# Side-chain replacements in a nanobody against an ASPIC/UnbV domain-containing protein

The starting design was a 124-residue nanobody modelled against an ASPIC/UnbV domain-containing protein from an Acidobacteriota bacterium, possibly just one domain of it. All structures and outcomes here were computed, and none came from an assay. Numbering runs sequentially along each chain, with no antibody scheme.

Target: MNGPAYLLRNDGGNADHWMEIKTVGRESNRDGIGARVEVRTGAERQIDEVRSGGSYLSQNDLRLHFGLGSHVMVDEVTLRWPSGRVDRLRKVPANRLIIVEEGKGLVRAQP

Starting nanobody: QVQLQESGGGLEQAGDSLRLSCAASGLTISNYEMGWFRQAPGKEREFVAYINSDGRYAYYTNSVKGRFTISRDNAKNTVYLQMNSLKPEDTAVYYCARYNFVGMIESEEDVDYWGQGTQVTVSS

CDR3 lay along a target strand, with Ile105 making a backbone-to-backbone hydrogen bond to the target's Lys91 and packing on its Met73 and Pro93. The nanobody's Met104 rested on target Leu89 and Arg90, and its Glu106 on target Lys91. Target Arg96 formed a backbone hydrogen bond with CDR3's Val102 and a salt bridge with CDR1's Glu33.

From CDR2, Tyr50 touched target Pro93, Tyr57 covered target His17 and Val72, and Tyr59 packed on target Met73 while hydrogen-bonding to target Lys91.

Each mutant was made from, and compared with, the best design so far, which I call the template.

## 1. V102I

V102I was probably a worse binder. Val102 had held the target's Arg96 through a backbone hydrogen bond, which isoleucine could in principle also make. The mutant had no reliable placement, however, so crowding by the extra carbon is only a guess.

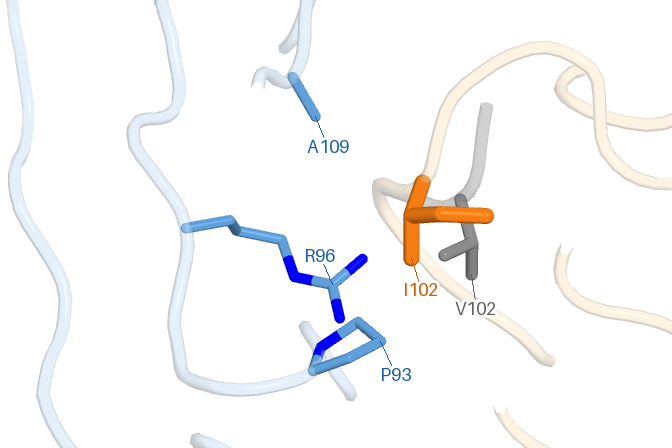
V102I near target Pro93, Arg96 and Ala109, with the old side chain gray, the new one orange and target residues blue. Each close-up shows one of several predicted models, with close polar atoms joined by dashes; only those that persist from model to model count as bonds in the text.

## 2. Y50R

Y50R greatly weakened predicted binding, and the model could not settle on a complex. Tyr50 had packed on the target's Pro93. Aromatic rings suit proline well, whereas arginine may have brought unwelcome positive charge near the target's Arg96.

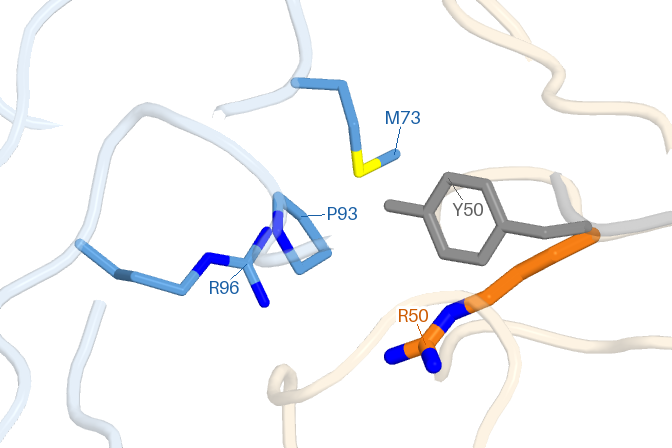
Y50R overlaid on the template's pose, with target Met73, Pro93 and Arg96.

## 3. G103A

With G103A installed, the nanobody was predicted to be an inferior binder. Gly103 had only grazed the target's Lys91, Val92, Pro93 and Leu106, yet adding a methyl group left the docking uncertain. The loop may need glycine's small size or its backbone freedom.

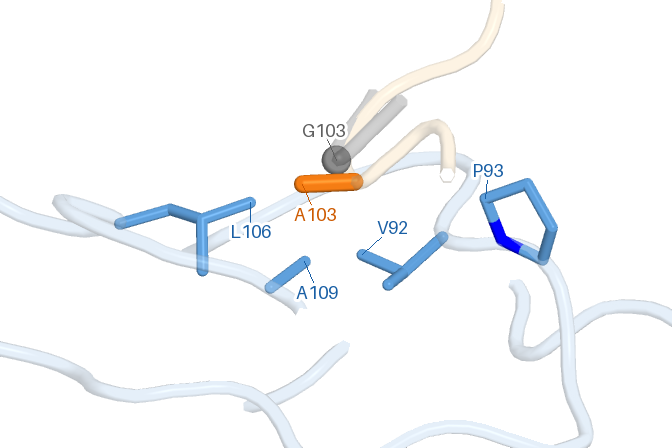
G103A beside target Val92, Pro93, Leu106 and Ala109.

## 4. I105Q

The modelled grip of I105Q loosened sharply, leaving no dependable pose. Ile105 had covered the target's Met73 and Pro93 beside its backbone bond to target Lys91. A polar amide was probably a poor match for that greasy patch.

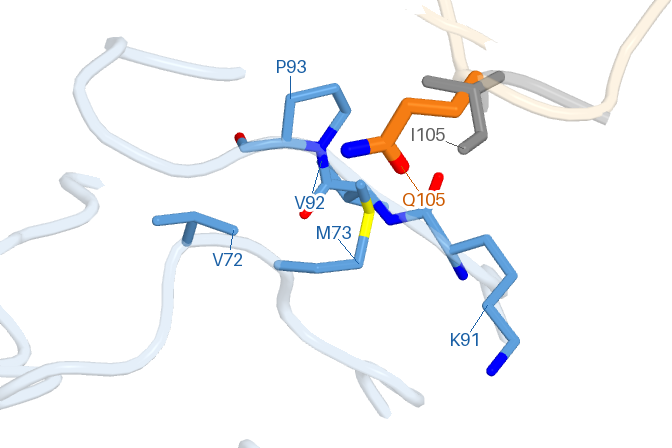
I105Q superposed on the template's pose, with target Val72, Met73, Lys91, Val92 and Pro93.

## 5. I105N

I105N was probably a much worse binder too, with an equally uncertain placement. Shortening the amide did not help, which suggests that the target's Met73 and Pro93 needed a nonpolar partner.

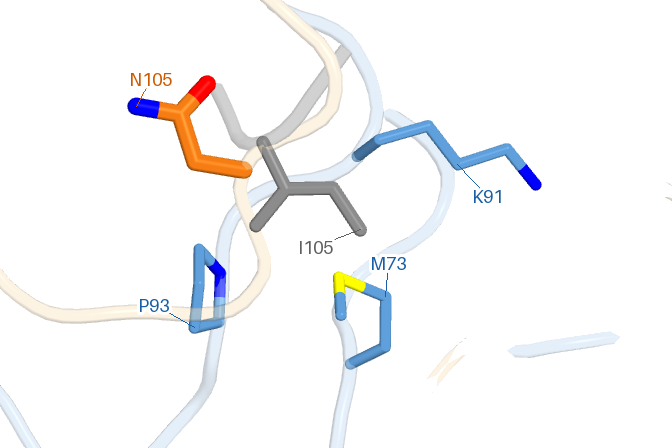
I105N overlaid on the template's pose, with target Met73, Lys91 and Pro93.

## 6. G103L

G103L weakened predicted binding severely and gave no trustworthy complex. Leucine cost more than alanine had, as expected if Gly103 lay too close to the target's surface to leave room for a side chain.

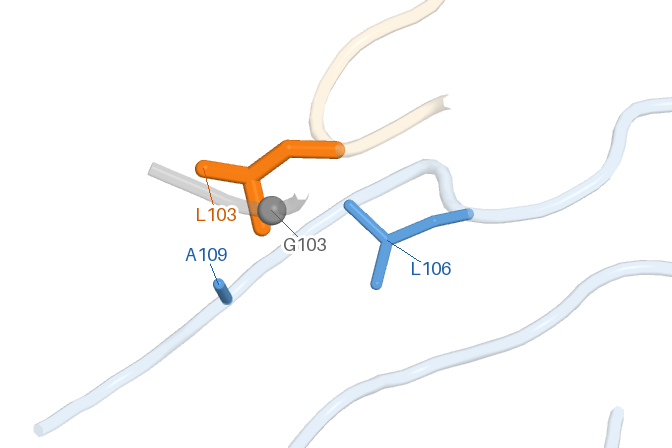
G103L next to target Leu106 and Ala109.

## 7. Y57R

With Y57R, the nanobody came out far inferior in the prediction. Tyr57 had rested on the target's His17 and Val72, and the mutant's contacts could not be read reliably. A flexible, charged chain presumably replaced that broad ring poorly.

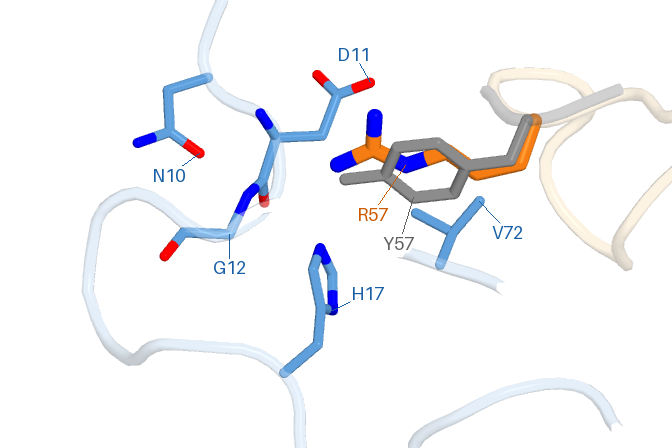
Y57R with target Asn10, Asp11, Gly12, His17 and Val72.

## 8. M104Q

The predicted grip of M104Q tightened greatly. Met104 had packed on the target's Leu89 and Arg90. Gln104 kept the Leu89 contact and hydrogen-bonded to the backbone of Arg90. Glutamine has about the reach of methionine, and its amide tip probably suited the exposed backbone of the strand better.

Elsewhere, the nanobody's Tyr50 gained packing on target Met73, while its Glu106 eased away from target Lys91. This mutant became the template.

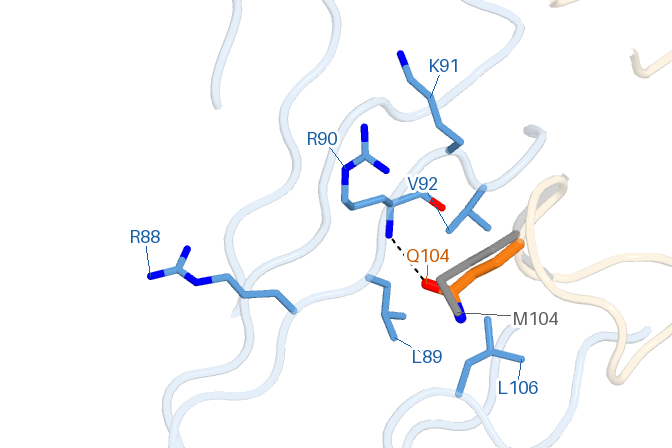
M104Q alongside target Arg88, Leu89, Arg90, Lys91, Val92 and Leu106.

## 9. I105W

I105W was probably a far worse binder. In the new template, Ile105 packed on the target's Met73, Lys91 and Pro93, but tryptophan yielded no convincing arrangement. Being hydrophobic was apparently not enough, and the large ring may have pushed the paired backbones apart.

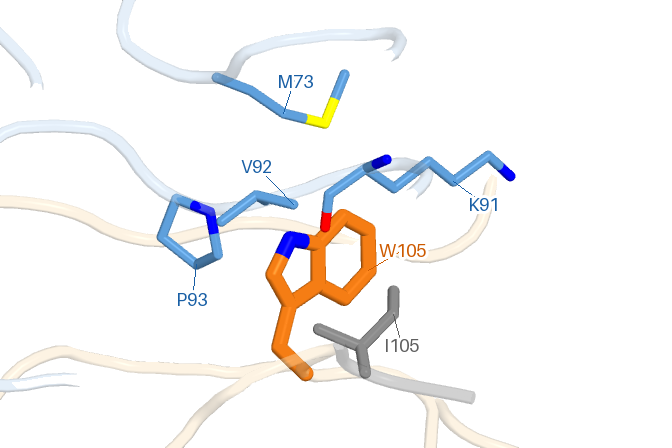
I105W with target Met73, Lys91, Val92 and Pro93.

## 10. Y59W+F101L

Y59W+F101L weakened binding in the model. Trp59 kept tyrosine's contact with the target's Met73 and also reached its Pro4, and the nanobody's Glu106 returned to target Lys91. But where Phe101 had packed on the target's Ala109 and Pro111 in the template, Leu101 only brushed Ala109. Losing that ring is a plausible cause, though the two replacements were not separated.

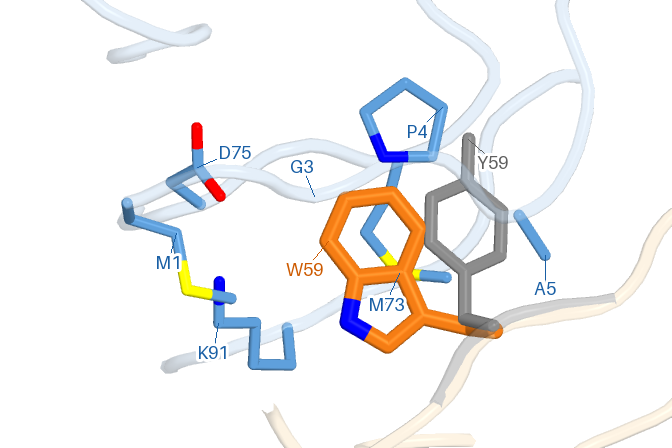
Y59W, with the old binder laid onto the new pose, near target Met1, Gly3, Pro4, Ala5, Met73, Asp75 and Lys91.

## 11. E106K

With E106K installed, the expected binding was far inferior, and the pose was unresolved. Glu106 made only light contact with the target's Lys91 in this template, but charge acts at a distance. Lysine probably met repulsion from the target's Arg90 and Lys91.

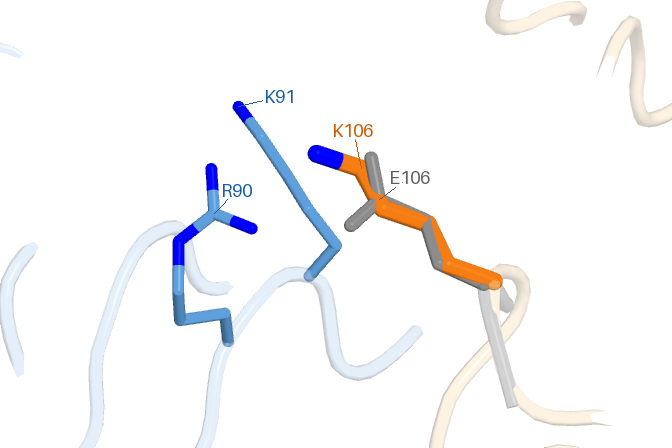
E106K superposed on the template's pose, with target Arg90 and Lys91.

## 12. Y57Q

The computed grip of Y57Q loosened. Gln57 still packed on the target's Val72, as tyrosine had, and the nanobody's Glu106 gained packing on target Lys91, so the contacts did not explain the loss. Taken with Y57R, it hinted that an aromatic face suited this spot.

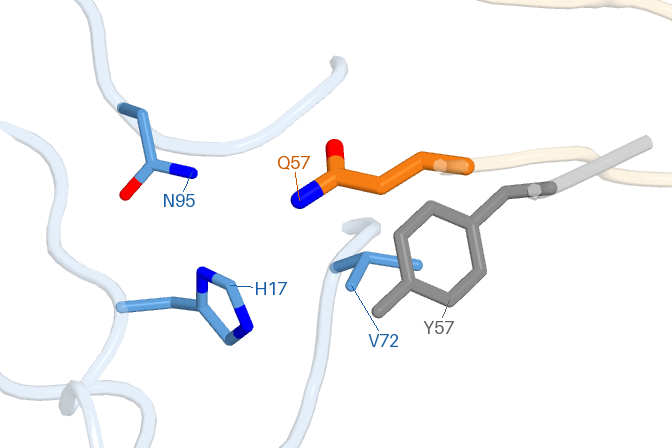
Y57Q near target His17, Val72 and Asn95.

## 13. Q104D

Q104D was probably a much worse binder and could not be placed with any certainty. Gln104 had touched the target's Leu89 and bonded to the backbone of its Arg90. Aspartate is shorter, charged and unable to donate a side-chain hydrogen bond, so it likely could do neither job well, despite the basic target residues nearby.

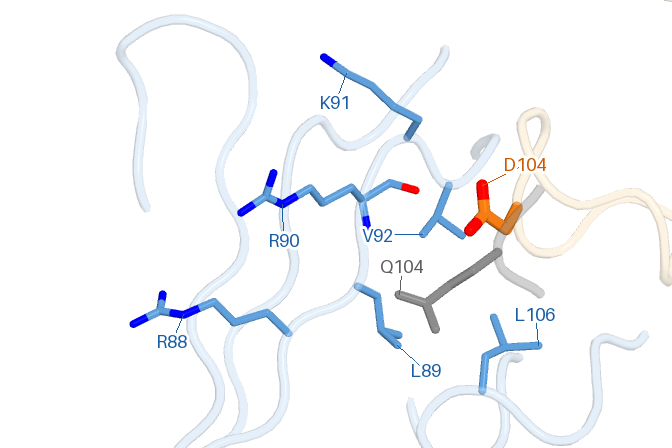
Q104D alongside target Arg88, Leu89, Arg90, Lys91, Val92 and Leu106.

## 14. Y50F+I105M

Y50F+I105M cut predicted binding heavily. Phe50 stayed on the target's Pro93 but lost its Met73. Met105 kept both of those target residues and the backbone bond to target Lys91, but no longer packed against that lysine. Both replacements looked conservative and both thinned the packing, so neither can be blamed alone.

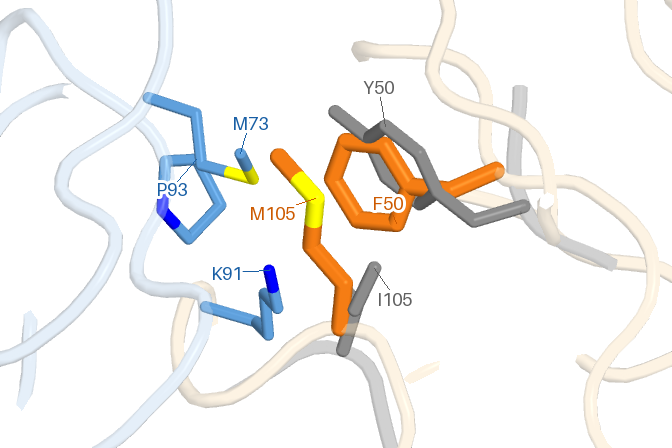
Y50F+I105M around target Met73, Lys91 and Pro93.

## 15. E33N+F101K

With E33N+F101K, the model gave a far inferior binder of uncertain orientation. Asparagine removed the charge behind Glu33's salt bridge to the target's Arg96. Lysine replaced the ring that had covered the target's Ala109 and Pro111, and added positive charge near the same arginine. Either could have done the damage.

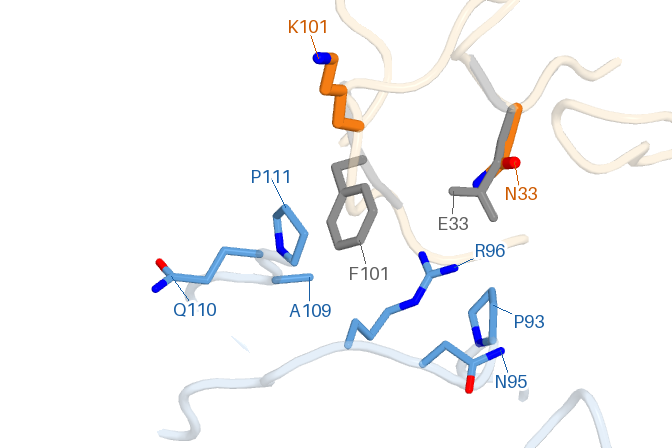
E33N+F101K overlaid on the template's pose, with target Pro93, Asn95, Arg96, Ala109, Gln110 and Pro111.

## 16. F101A+V102I

The predicted grip of F101A+V102I loosened. Ala101 lost the target's Pro111 and hardly reached its Ala109. Ile102 packed on target Pro93, as valine did in the template, but lost the backbone bond to target Arg96. The nanobody's Glu106 again picked up target Lys91. V102I had already fared worse alone in the starting design, so the missing ring need not explain the whole decline.

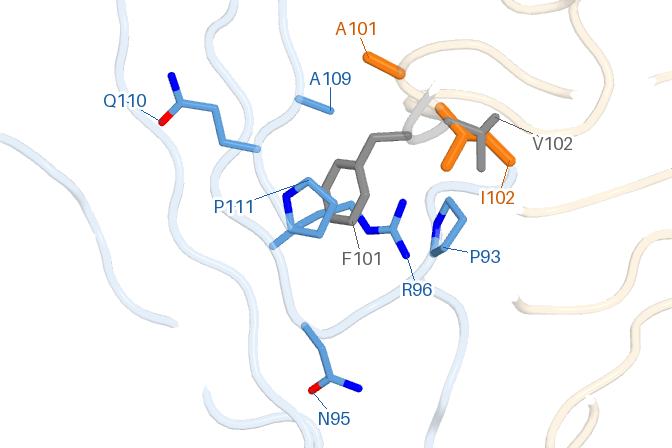
F101A+V102I with target Pro93, Asn95, Arg96, Ala109, Gln110 and Pro111.

## 17. Y59F+V102A

Y59F+V102A was probably a much better binder. Phe59, lacking tyrosine's hydroxyl, packed on the target's Val72 as well as its Met73. Ala102 gave up packing on target Pro93 but kept the backbone bond to target Arg96. The nanobody's Glu106 also regained packing on target Lys91, although that had happened in losing mutants too.

A less polar ring may have suited the hydrophobic patch, and a smaller residue may have let CDR3 settle closer. Neither replacement was tested alone, and both went into the new template.

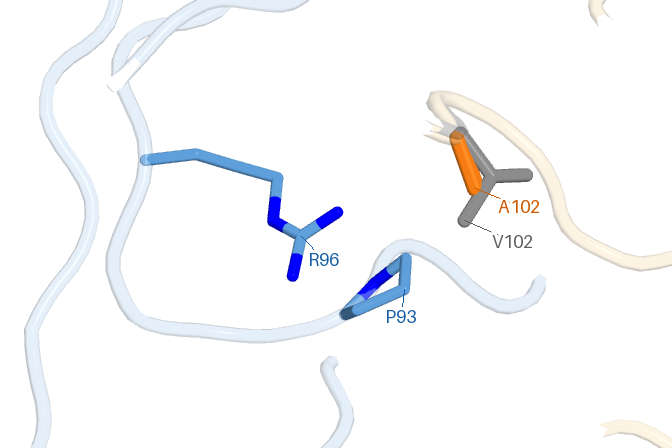
The V102A replacement beside target Pro93 and Arg96.

## 18. A102L

A102L greatly weakened modelled binding. Leu102 kept the backbone bond to the target's Arg96 and added packing on its Pro93, while the nanobody's Tyr57 regained target His17. However, the nanobody's Phe101 lost target Arg96 and Gln110, and its Glu106 lost a salt bridge to target Arg90. As with isoleucine, extra bulk here seemed costly, perhaps because it shifted the rest of the loop.

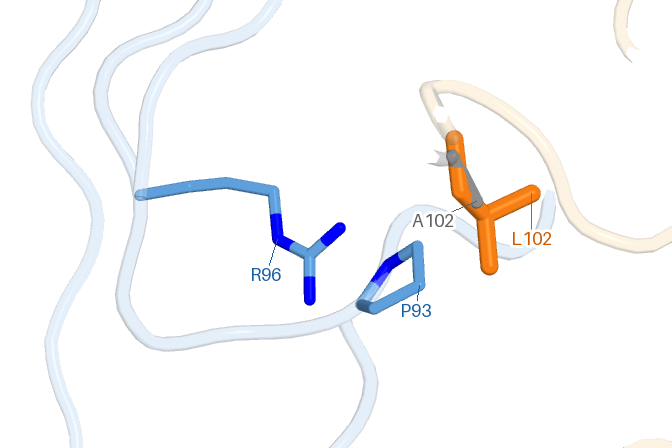
A102L beside target Pro93 and Arg96.

## The best design and what the target wants

The best design was mutant 17, carrying Y59F+V102A+M104Q. It had a confidently modelled interface and was predicted to bind far better than the start.

Final nanobody: QVQLQESGGGLEQAGDSLRLSCAASGLTISNYEMGWFRQAPGKEREFVAYINSDGRYAFYTNSVKGRFTISRDNAKNTVYLQMNSLKPEDTAVYYCARYNFAGQIESEEDVDYWGQGTQVTVSS

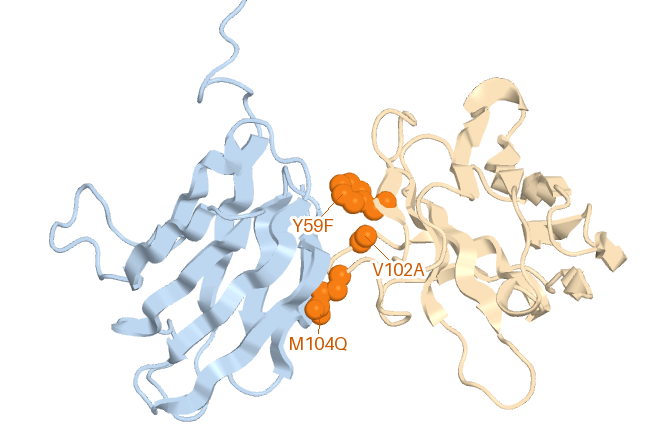
The whole final complex, with the target pale blue, the nanobody pale orange and the side chains that differ from the start as orange spheres.

The predictions favor a CDR3 fitted closely to the target strand from Leu89 to Pro93. Nanobody position 105 preferred isoleucine, which paired backbones with target Lys91 and covered target Met73 and Pro93. Position 104 preferred glutamine, long enough to touch target Leu89 and bond to the backbone of target Arg90. Small residues suited the two positions before it, with glycine at 103 and alanine at 102 in the best design.

Around that core, the models favor aromatic rings on the nanobody: Tyr50 on target Met73 and Pro93, Tyr57 on target Val72, Phe59 on target Val72 and Met73, and Phe101 on target Arg96, Ala109, Gln110 and Pro111. They also favor keeping Glu106 opposite target Arg90 and Lys91, and Glu33 opposite target Arg96. The evidence for positions 33, 59 and 101 came only from double mutants.

The predictions argue against added positive charge on this face of the nanobody, bulk at 102 or 103, aspartate at 104, and polar or oversized side chains at 105.